Shaping a nanobody against a Dongia deserti response regulator

The starting design is a nanobody that sits against a helical face and neighbouring loops of a response regulator from Dongia deserti. All structures and binding effects described here come from computation, and none has been measured.

Target sequence: MVLAEHGRRIRVLVVDDDPGVAAITRQMAEQLGHVVESIGDSRLFVTAVVRFKPDVIIIDVLMPEVDGFELMQCLIDLDYTGHVVVMSGAENYPAMVASIAKAKGRMTVAALHKPFRLAELKAALGHAAGRGSSEG

Starting nanobody: QVQLVETGGGLVQAGGSLRLSCATSGFTISRSYMGWYRQAPGKERELVASIASSGYTDYADSVKGRFTISRDNAKNTISLEMNSLKPDDTAVYYCNIVRYLHEADDNWGQGTQVTVSS

Residues are numbered sequentially along each chain, with no antibody scheme. In the nanobody's CDR1, Tyr33 rests on target Val46. In CDR2, Tyr56 lies against target Arg43, Asp58 hydrogen-bonds to Thr47 and forms a salt bridge with Arg51, and Tyr59 reaches Arg51 through a backbone hydrogen bond. In CDR3, Val98 meets target Val50, while Tyr100 nestles against Lys53, Leu78 and Tyr80 and hydrogen-bonds to the backbones of Pro54 and Leu78. Nearby, Glu103 pairs with target Arg106 but sits close to the like-charged Asp79.

Every swap is in the nanobody, and each variant is built on and compared with the current lead, initially the starting design.

Do aspartate in place of Tyr56 and serine in place of Tyr100 raise predicted binding? They don't; they lower it. No reliable pose emerges. The small side chains probably cannot replace the rings that cover target Arg43 and the Lys53, Leu78 and Tyr80 patch, though their effects cannot be separated.

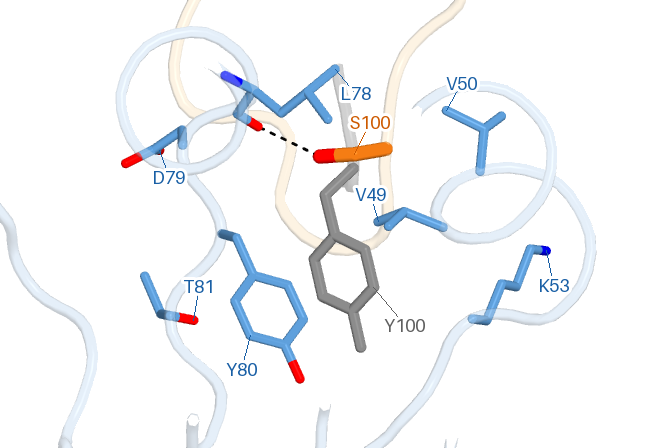
Serine in place of Tyr100 near target Lys53, Leu78 and Tyr80, with the old side chain gray, the new one orange and target residues blue. In every panel, a dashed line is a polar contact in that particular model; some don't hold up in repeat predictions, and the text doesn't count them.

What happens with glutamate in place of Tyr56? Predicted binding decreases, and the docking becomes uncertain. An acid beside target Arg43 looks attractive, but the tyrosine lies against that residue, and the result suggests that a broad, uncharged surface matters more here than an opposite charge.

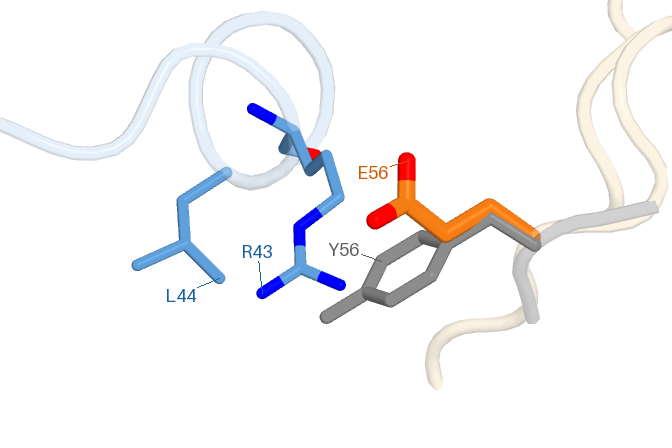
Glutamate in place of Tyr56, overlaid on the lead's pose near target Arg43 and Leu44.

Should a variant with alanine in place of Ser50 and phenylalanine in place of both Arg99 and Tyr100 get priority? No; predicted binding falls. Ser50 only grazes target Thr47, and Arg99 brushes Val50 and the stretch from Asp77 to Asp79. Removing a positive charge near those acids may hurt, but without a dependable pose the cause stays open.

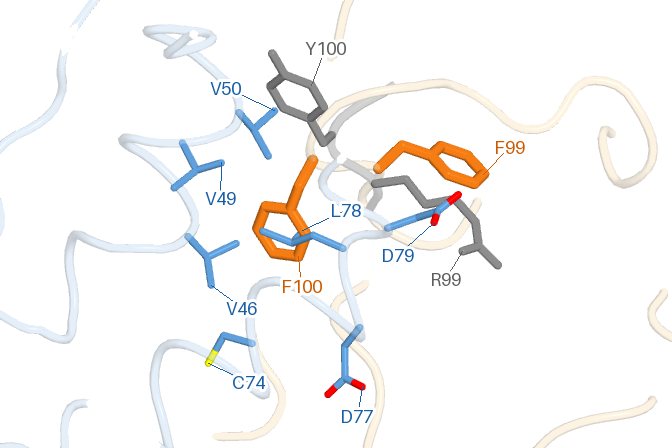
Phenylalanines in place of Arg99 and Tyr100, overlaid on the lead's pose near target Val50, Leu78 and Asp79.

Do tryptophan in place of Tyr33, glutamate in place of Asp58 and leucine in place of Tyr100 raise binding? No, they are predicted to lower it. The nanobody finds no convincing seat. The swaps alter contacts with target Val46, Thr47, Arg51 and the Tyr80 patch together, so none can be singled out.

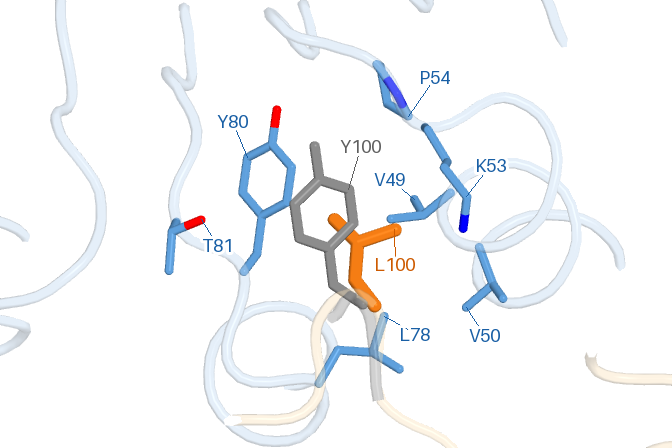
Leucine in place of Tyr100, overlaid on the lead's pose near target Lys53, Leu78 and Tyr80.

What follows from lysine in place of Tyr33, threonine in place of Ser50 and asparagine in place of Glu103? Computed binding decreases, with no trustworthy pose. Lysine brings a charge toward the greasy target Val46, and asparagine cannot keep the salt bridge to Arg106. Either could contribute.

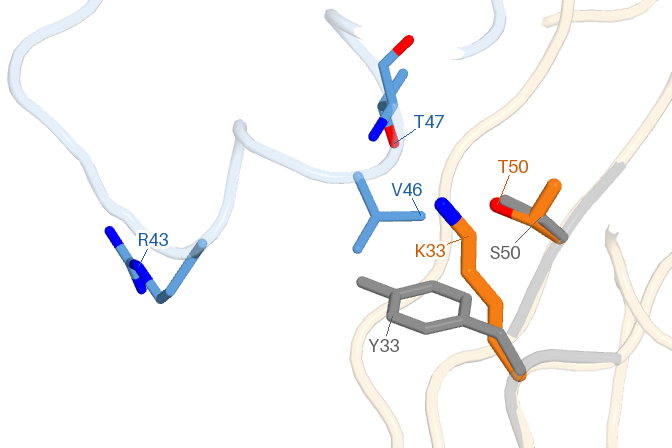
Lysine and threonine in place of Tyr33 and Ser50, overlaid on the lead's pose near target Val46 and Thr47.

Is glutamate in place of Asp58, with arginine in place of Tyr100, worth prioritizing? No; expected binding falls, and the placement is doubtful. The longer acid may fit target Thr47 and Arg51 less well, while arginine trades a ring for a positive charge near target Lys53.

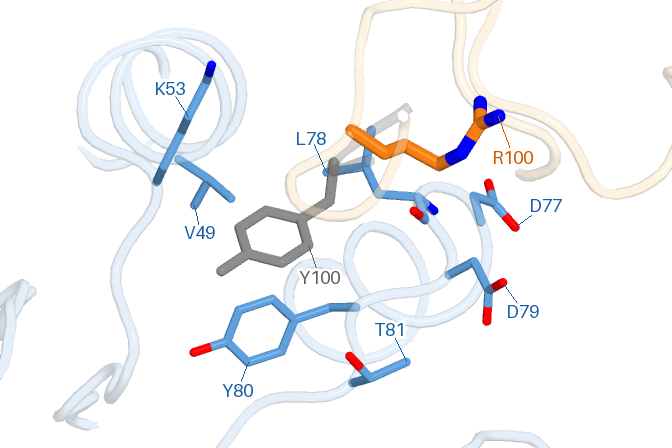
Arginine in place of Tyr100 near target Lys53, Asp79 and Tyr80.

Do leucine in place of Tyr56, aspartate in place of Arg99 and histidine in place of Tyr100 improve predicted binding? They don't; it drops, and no pose is convincing. Aspartate could be repelled by target Asp77 and Asp79, and histidine offers a smaller, more polar ring to Leu78 and Tyr80.

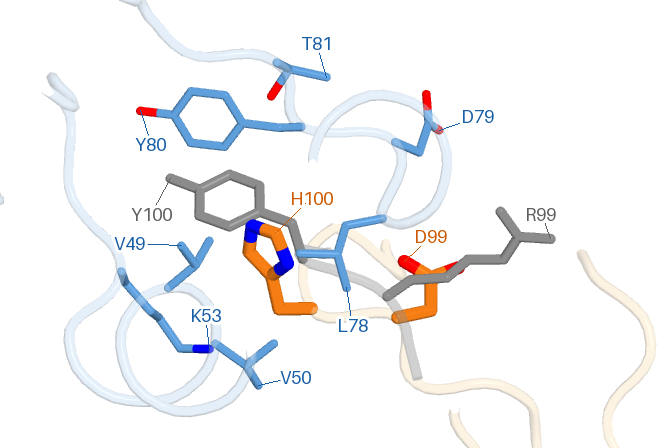
Aspartate and histidine in place of Arg99 and Tyr100, overlaid on the lead's pose near target Leu78, Asp79 and Tyr80.

What happens with tryptophan in place of Arg99 and leucine in place of Tyr100? Modelled binding decreases, leaving the docking unresolved. The pair removes both the positive charge near target Asp79 and the flat ring against Tyr80, and either loss might matter.

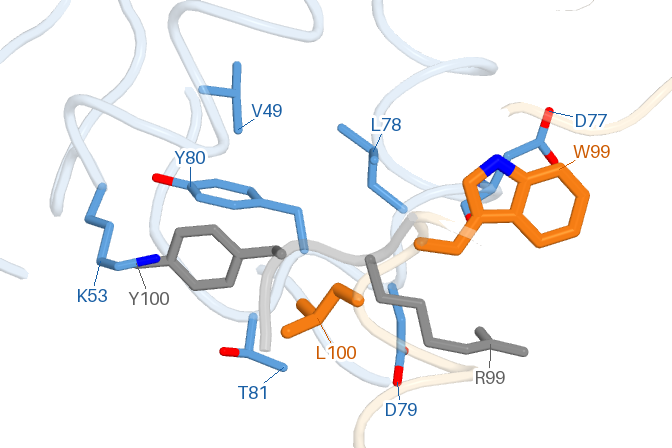
Tryptophan and leucine in place of Arg99 and Tyr100, overlaid on the lead's pose near target Asp77, Asp79 and Tyr80.

Do leucine in place of Tyr56, phenylalanine in place of Tyr100 and serine in place of Glu103 deserve priority? Not particularly; predicted binding is about unchanged. Leu56 keeps target Arg43 and adds Leu44. Phe100 keeps the tyrosine's packing and adds Val49, but loses the hydrogen bond to Pro54. Ser103 gives up both the Arg106 salt bridge and the unfavorable closeness to Asp79. Leu56 and Phe100 can evidently be tolerated, at least in this combination. The starting design remains the current lead.

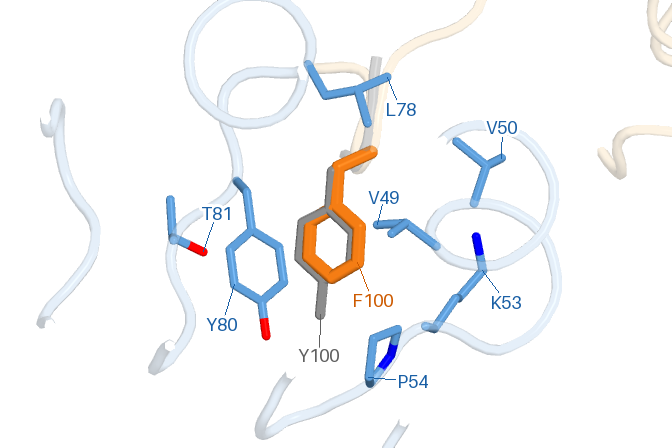
Phenylalanine in place of Tyr100 near target Val49, Lys53, Leu78 and Tyr80.

Does asparagine in place of His102 raise binding? No, it is predicted to lower it, and the pose becomes unreliable. This CDR3 histidine has no lasting contact with the target, so the contacts do not explain the result.

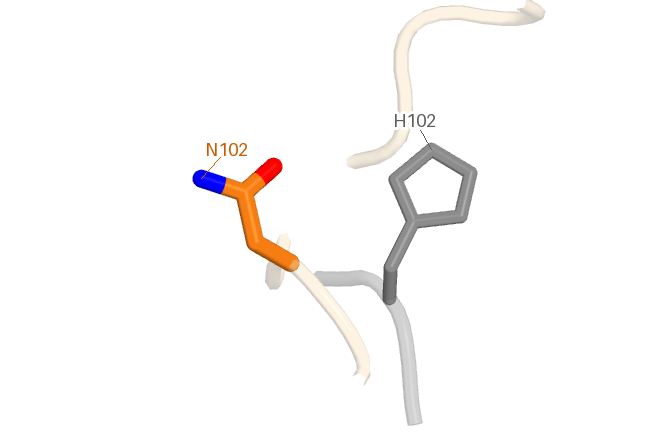
Asparagine in place of His102, with no target residue close enough to be drawn.

What comes of histidine in place of Tyr33 and tryptophan in place of Tyr100? Predicted binding increases greatly, and this variant becomes the current lead. His33 keeps target Val46 and also reaches Cys74 and Leu78. Trp100 lies against Lys53 and Tyr80, retains the backbone bond with Leu78 and hydrogen-bonds to the backbone of Asp79.

Elsewhere, the nanobody's framework Leu47 settles onto target Val46 and Thr47, and Tyr56 bonds to the backbone of target Ser42. A compact ring at 33 and a broader one at 100 may seat the whole nanobody better, but neither swap can claim the gain alone.

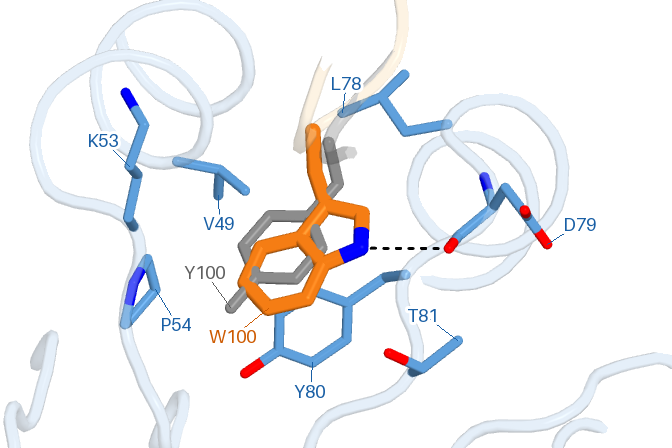
Tryptophan in place of Tyr100 near target Lys53, Leu78, Asp79 and Tyr80.

Should leucine in place of Val98 get priority? Yes; predicted binding rises, making this the current lead. Valine touches target Leu78 in the previous lead, whereas the slightly longer leucine rests on Val50, and the pose shifts. His33 gains a hydrogen bond to target Asp77, Ala52 meets Val46 and Tyr56 meets Leu44, while the recently gained Leu47 contacts and Ser42 bond disappear. The benefit may come from this reseating as much as from the leucine's own contact.

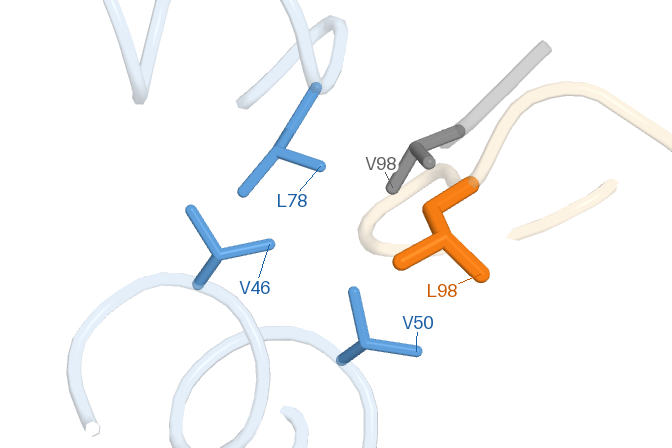
Leucine in place of Val98 near target Val46, Val50 and Leu78.

Do proline in place of Ala52 and tryptophan in place of Leu98 raise computed binding? They don't; they lower it sharply, and no credible pose remains. The old side chains sit on target Val46 and Val50. Proline may distort CDR2, and tryptophan may be too bulky for the space.

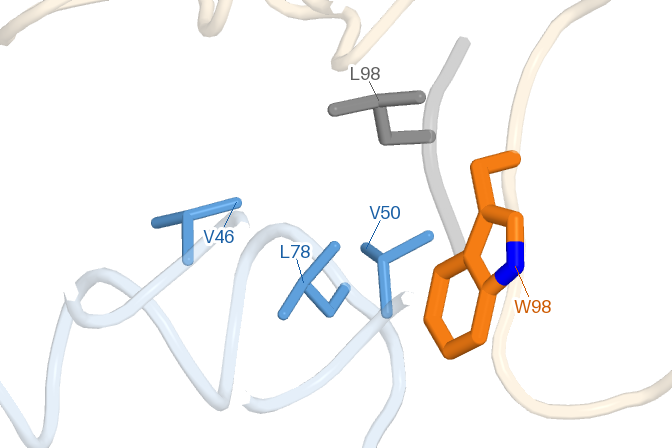
Tryptophan in place of Leu98 near target Val46, Val50 and Leu78.

What happens with methionine in place of Tyr59? Predicted binding stays about level, so the current lead stands. Both residues merely skim target Arg51, suggesting that this side chain contributes little.

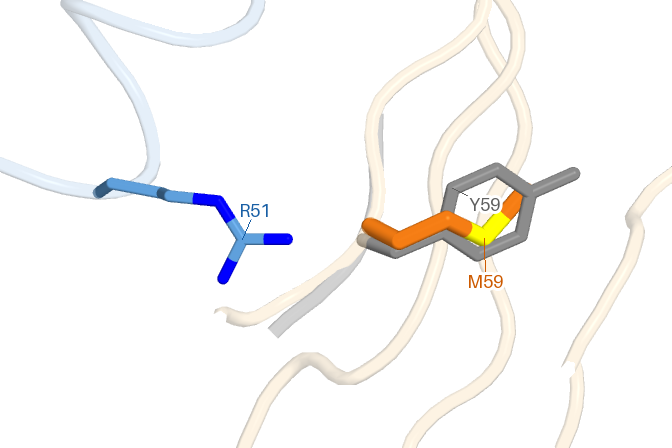
Methionine in place of Tyr59 near target Arg51.

Are valine in place of Ala52, phenylalanine in place of Tyr56 and isoleucine in place of Leu101 worth prioritizing? Yes; expected binding rises, and all three carry into the current lead. Val52 stays on target Val46 with more nonpolar surface, and Phe56 covers Arg43 and Leu44 without a hydroxyl. Ile101, in CDR3, loosens its contact with target Lys53, and Asp58 loses its salt bridge to Arg51. Better hydrophobic packing plausibly outweighs those losses, though no swap is isolated.

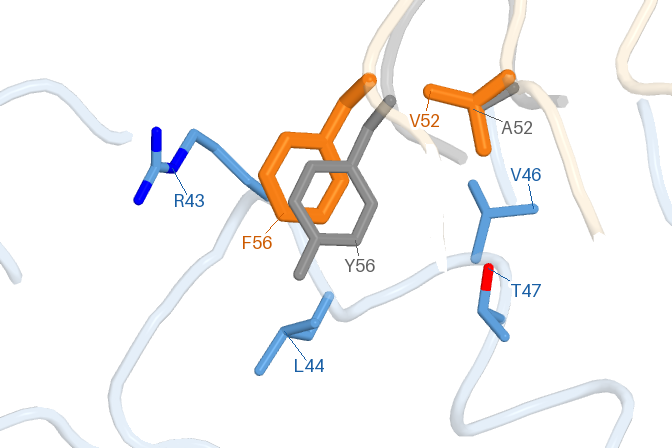
Valine and phenylalanine in place of Ala52 and Tyr56 near target Arg43, Leu44 and Val46.

Do tyrosine in place of Ser50, leucine in place of Asp58 and alanine in place of Leu98 raise binding? No, the prediction falls steeply, with no settled pose. In the current lead, Ser50 hydrogen-bonds to target Thr47 and Asp58 leans on it. The replacements may crowd that threonine, while alanine probably leaves a gap over target Val50.

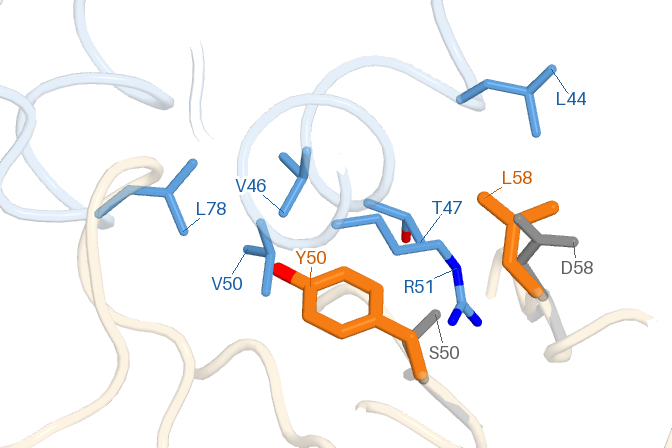
Tyrosine and leucine in place of Ser50 and Asp58, overlaid on the lead's pose near target Thr47, Val50 and Arg51.

What follows from glutamate in place of Phe56, phenylalanine in place of Leu98 and asparagine in place of Arg99? Predicted binding decreases greatly, and the docking is no longer dependable. Glutamate, unfavorable earlier on its own, replaces the ring over target Arg43 and Leu44. Phenylalanine may crowd Val50, and asparagine forfeits the salt bridge that Arg99 now makes with Asp79.

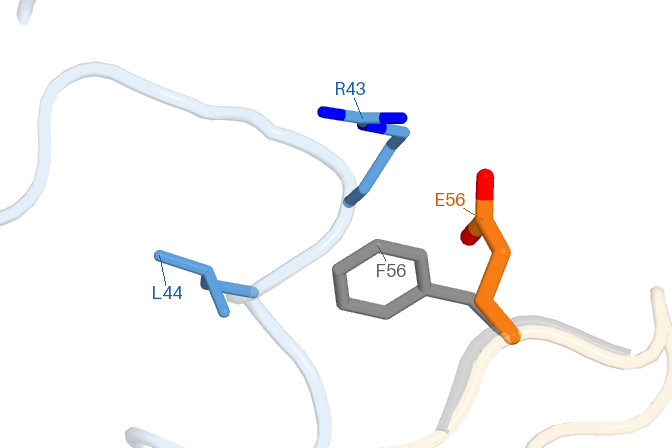
Glutamate in place of Phe56, overlaid on the lead's pose near target Arg43 and Leu44.

The best design overall carries His33, Val52, Phe56, Leu98, Trp100 and Ile101. It is predicted to bind far better than the start, with a confidently modelled interface.

Final nanobody: QVQLVETGGGLVQAGGSLRLSCATSGFTISRSHMGWYRQAPGKERELVASIVSSGFTDYADSVKGRFTISRDNAKNTISLEMNSLKPDDTAVYYCNILRWIHEADDNWGQGTQVTVSS

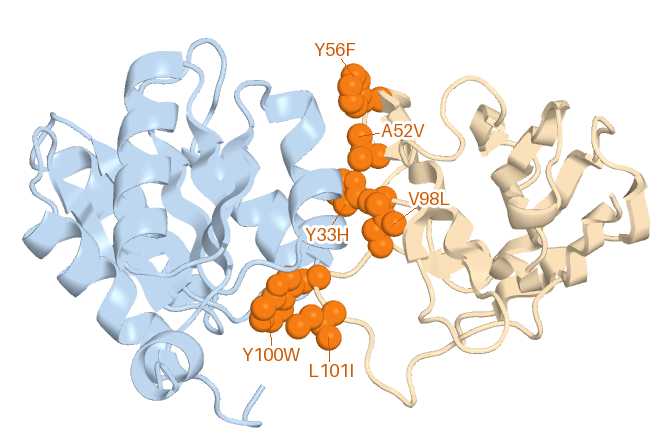
The whole final complex, with the target pale blue, the nanobody pale orange and side chains that differ from the start as orange spheres.

The predictions favor a nanobody that covers the target's helical face with well-sized hydrophobic side chains: leucine at 98 on target Val50, valine at 52 on Val46, and an uncharged ring at 56 over Arg43 and Leu44. Framework Leu47 adds contact with target Val50 and Arg51. At 100 they favor a large aromatic, with tryptophan spanning target Val49, Lys53, Pro54, Tyr80 and Thr81 and anchored by backbone hydrogen bonds.

Around this packing, the favored design has His33 touching target Val46 and bonding to Asp77, Ser50 and Asp58 against Thr47, and Arg99 paired with Asp79. The predictions argue against an acid at 56 and asparagine at 102. More tentatively, since these swaps only come in groups, they discourage proline at 52, aromatic or very small residues at 98, losing the arginine at 99, and non-aromatic residues or histidine at 100.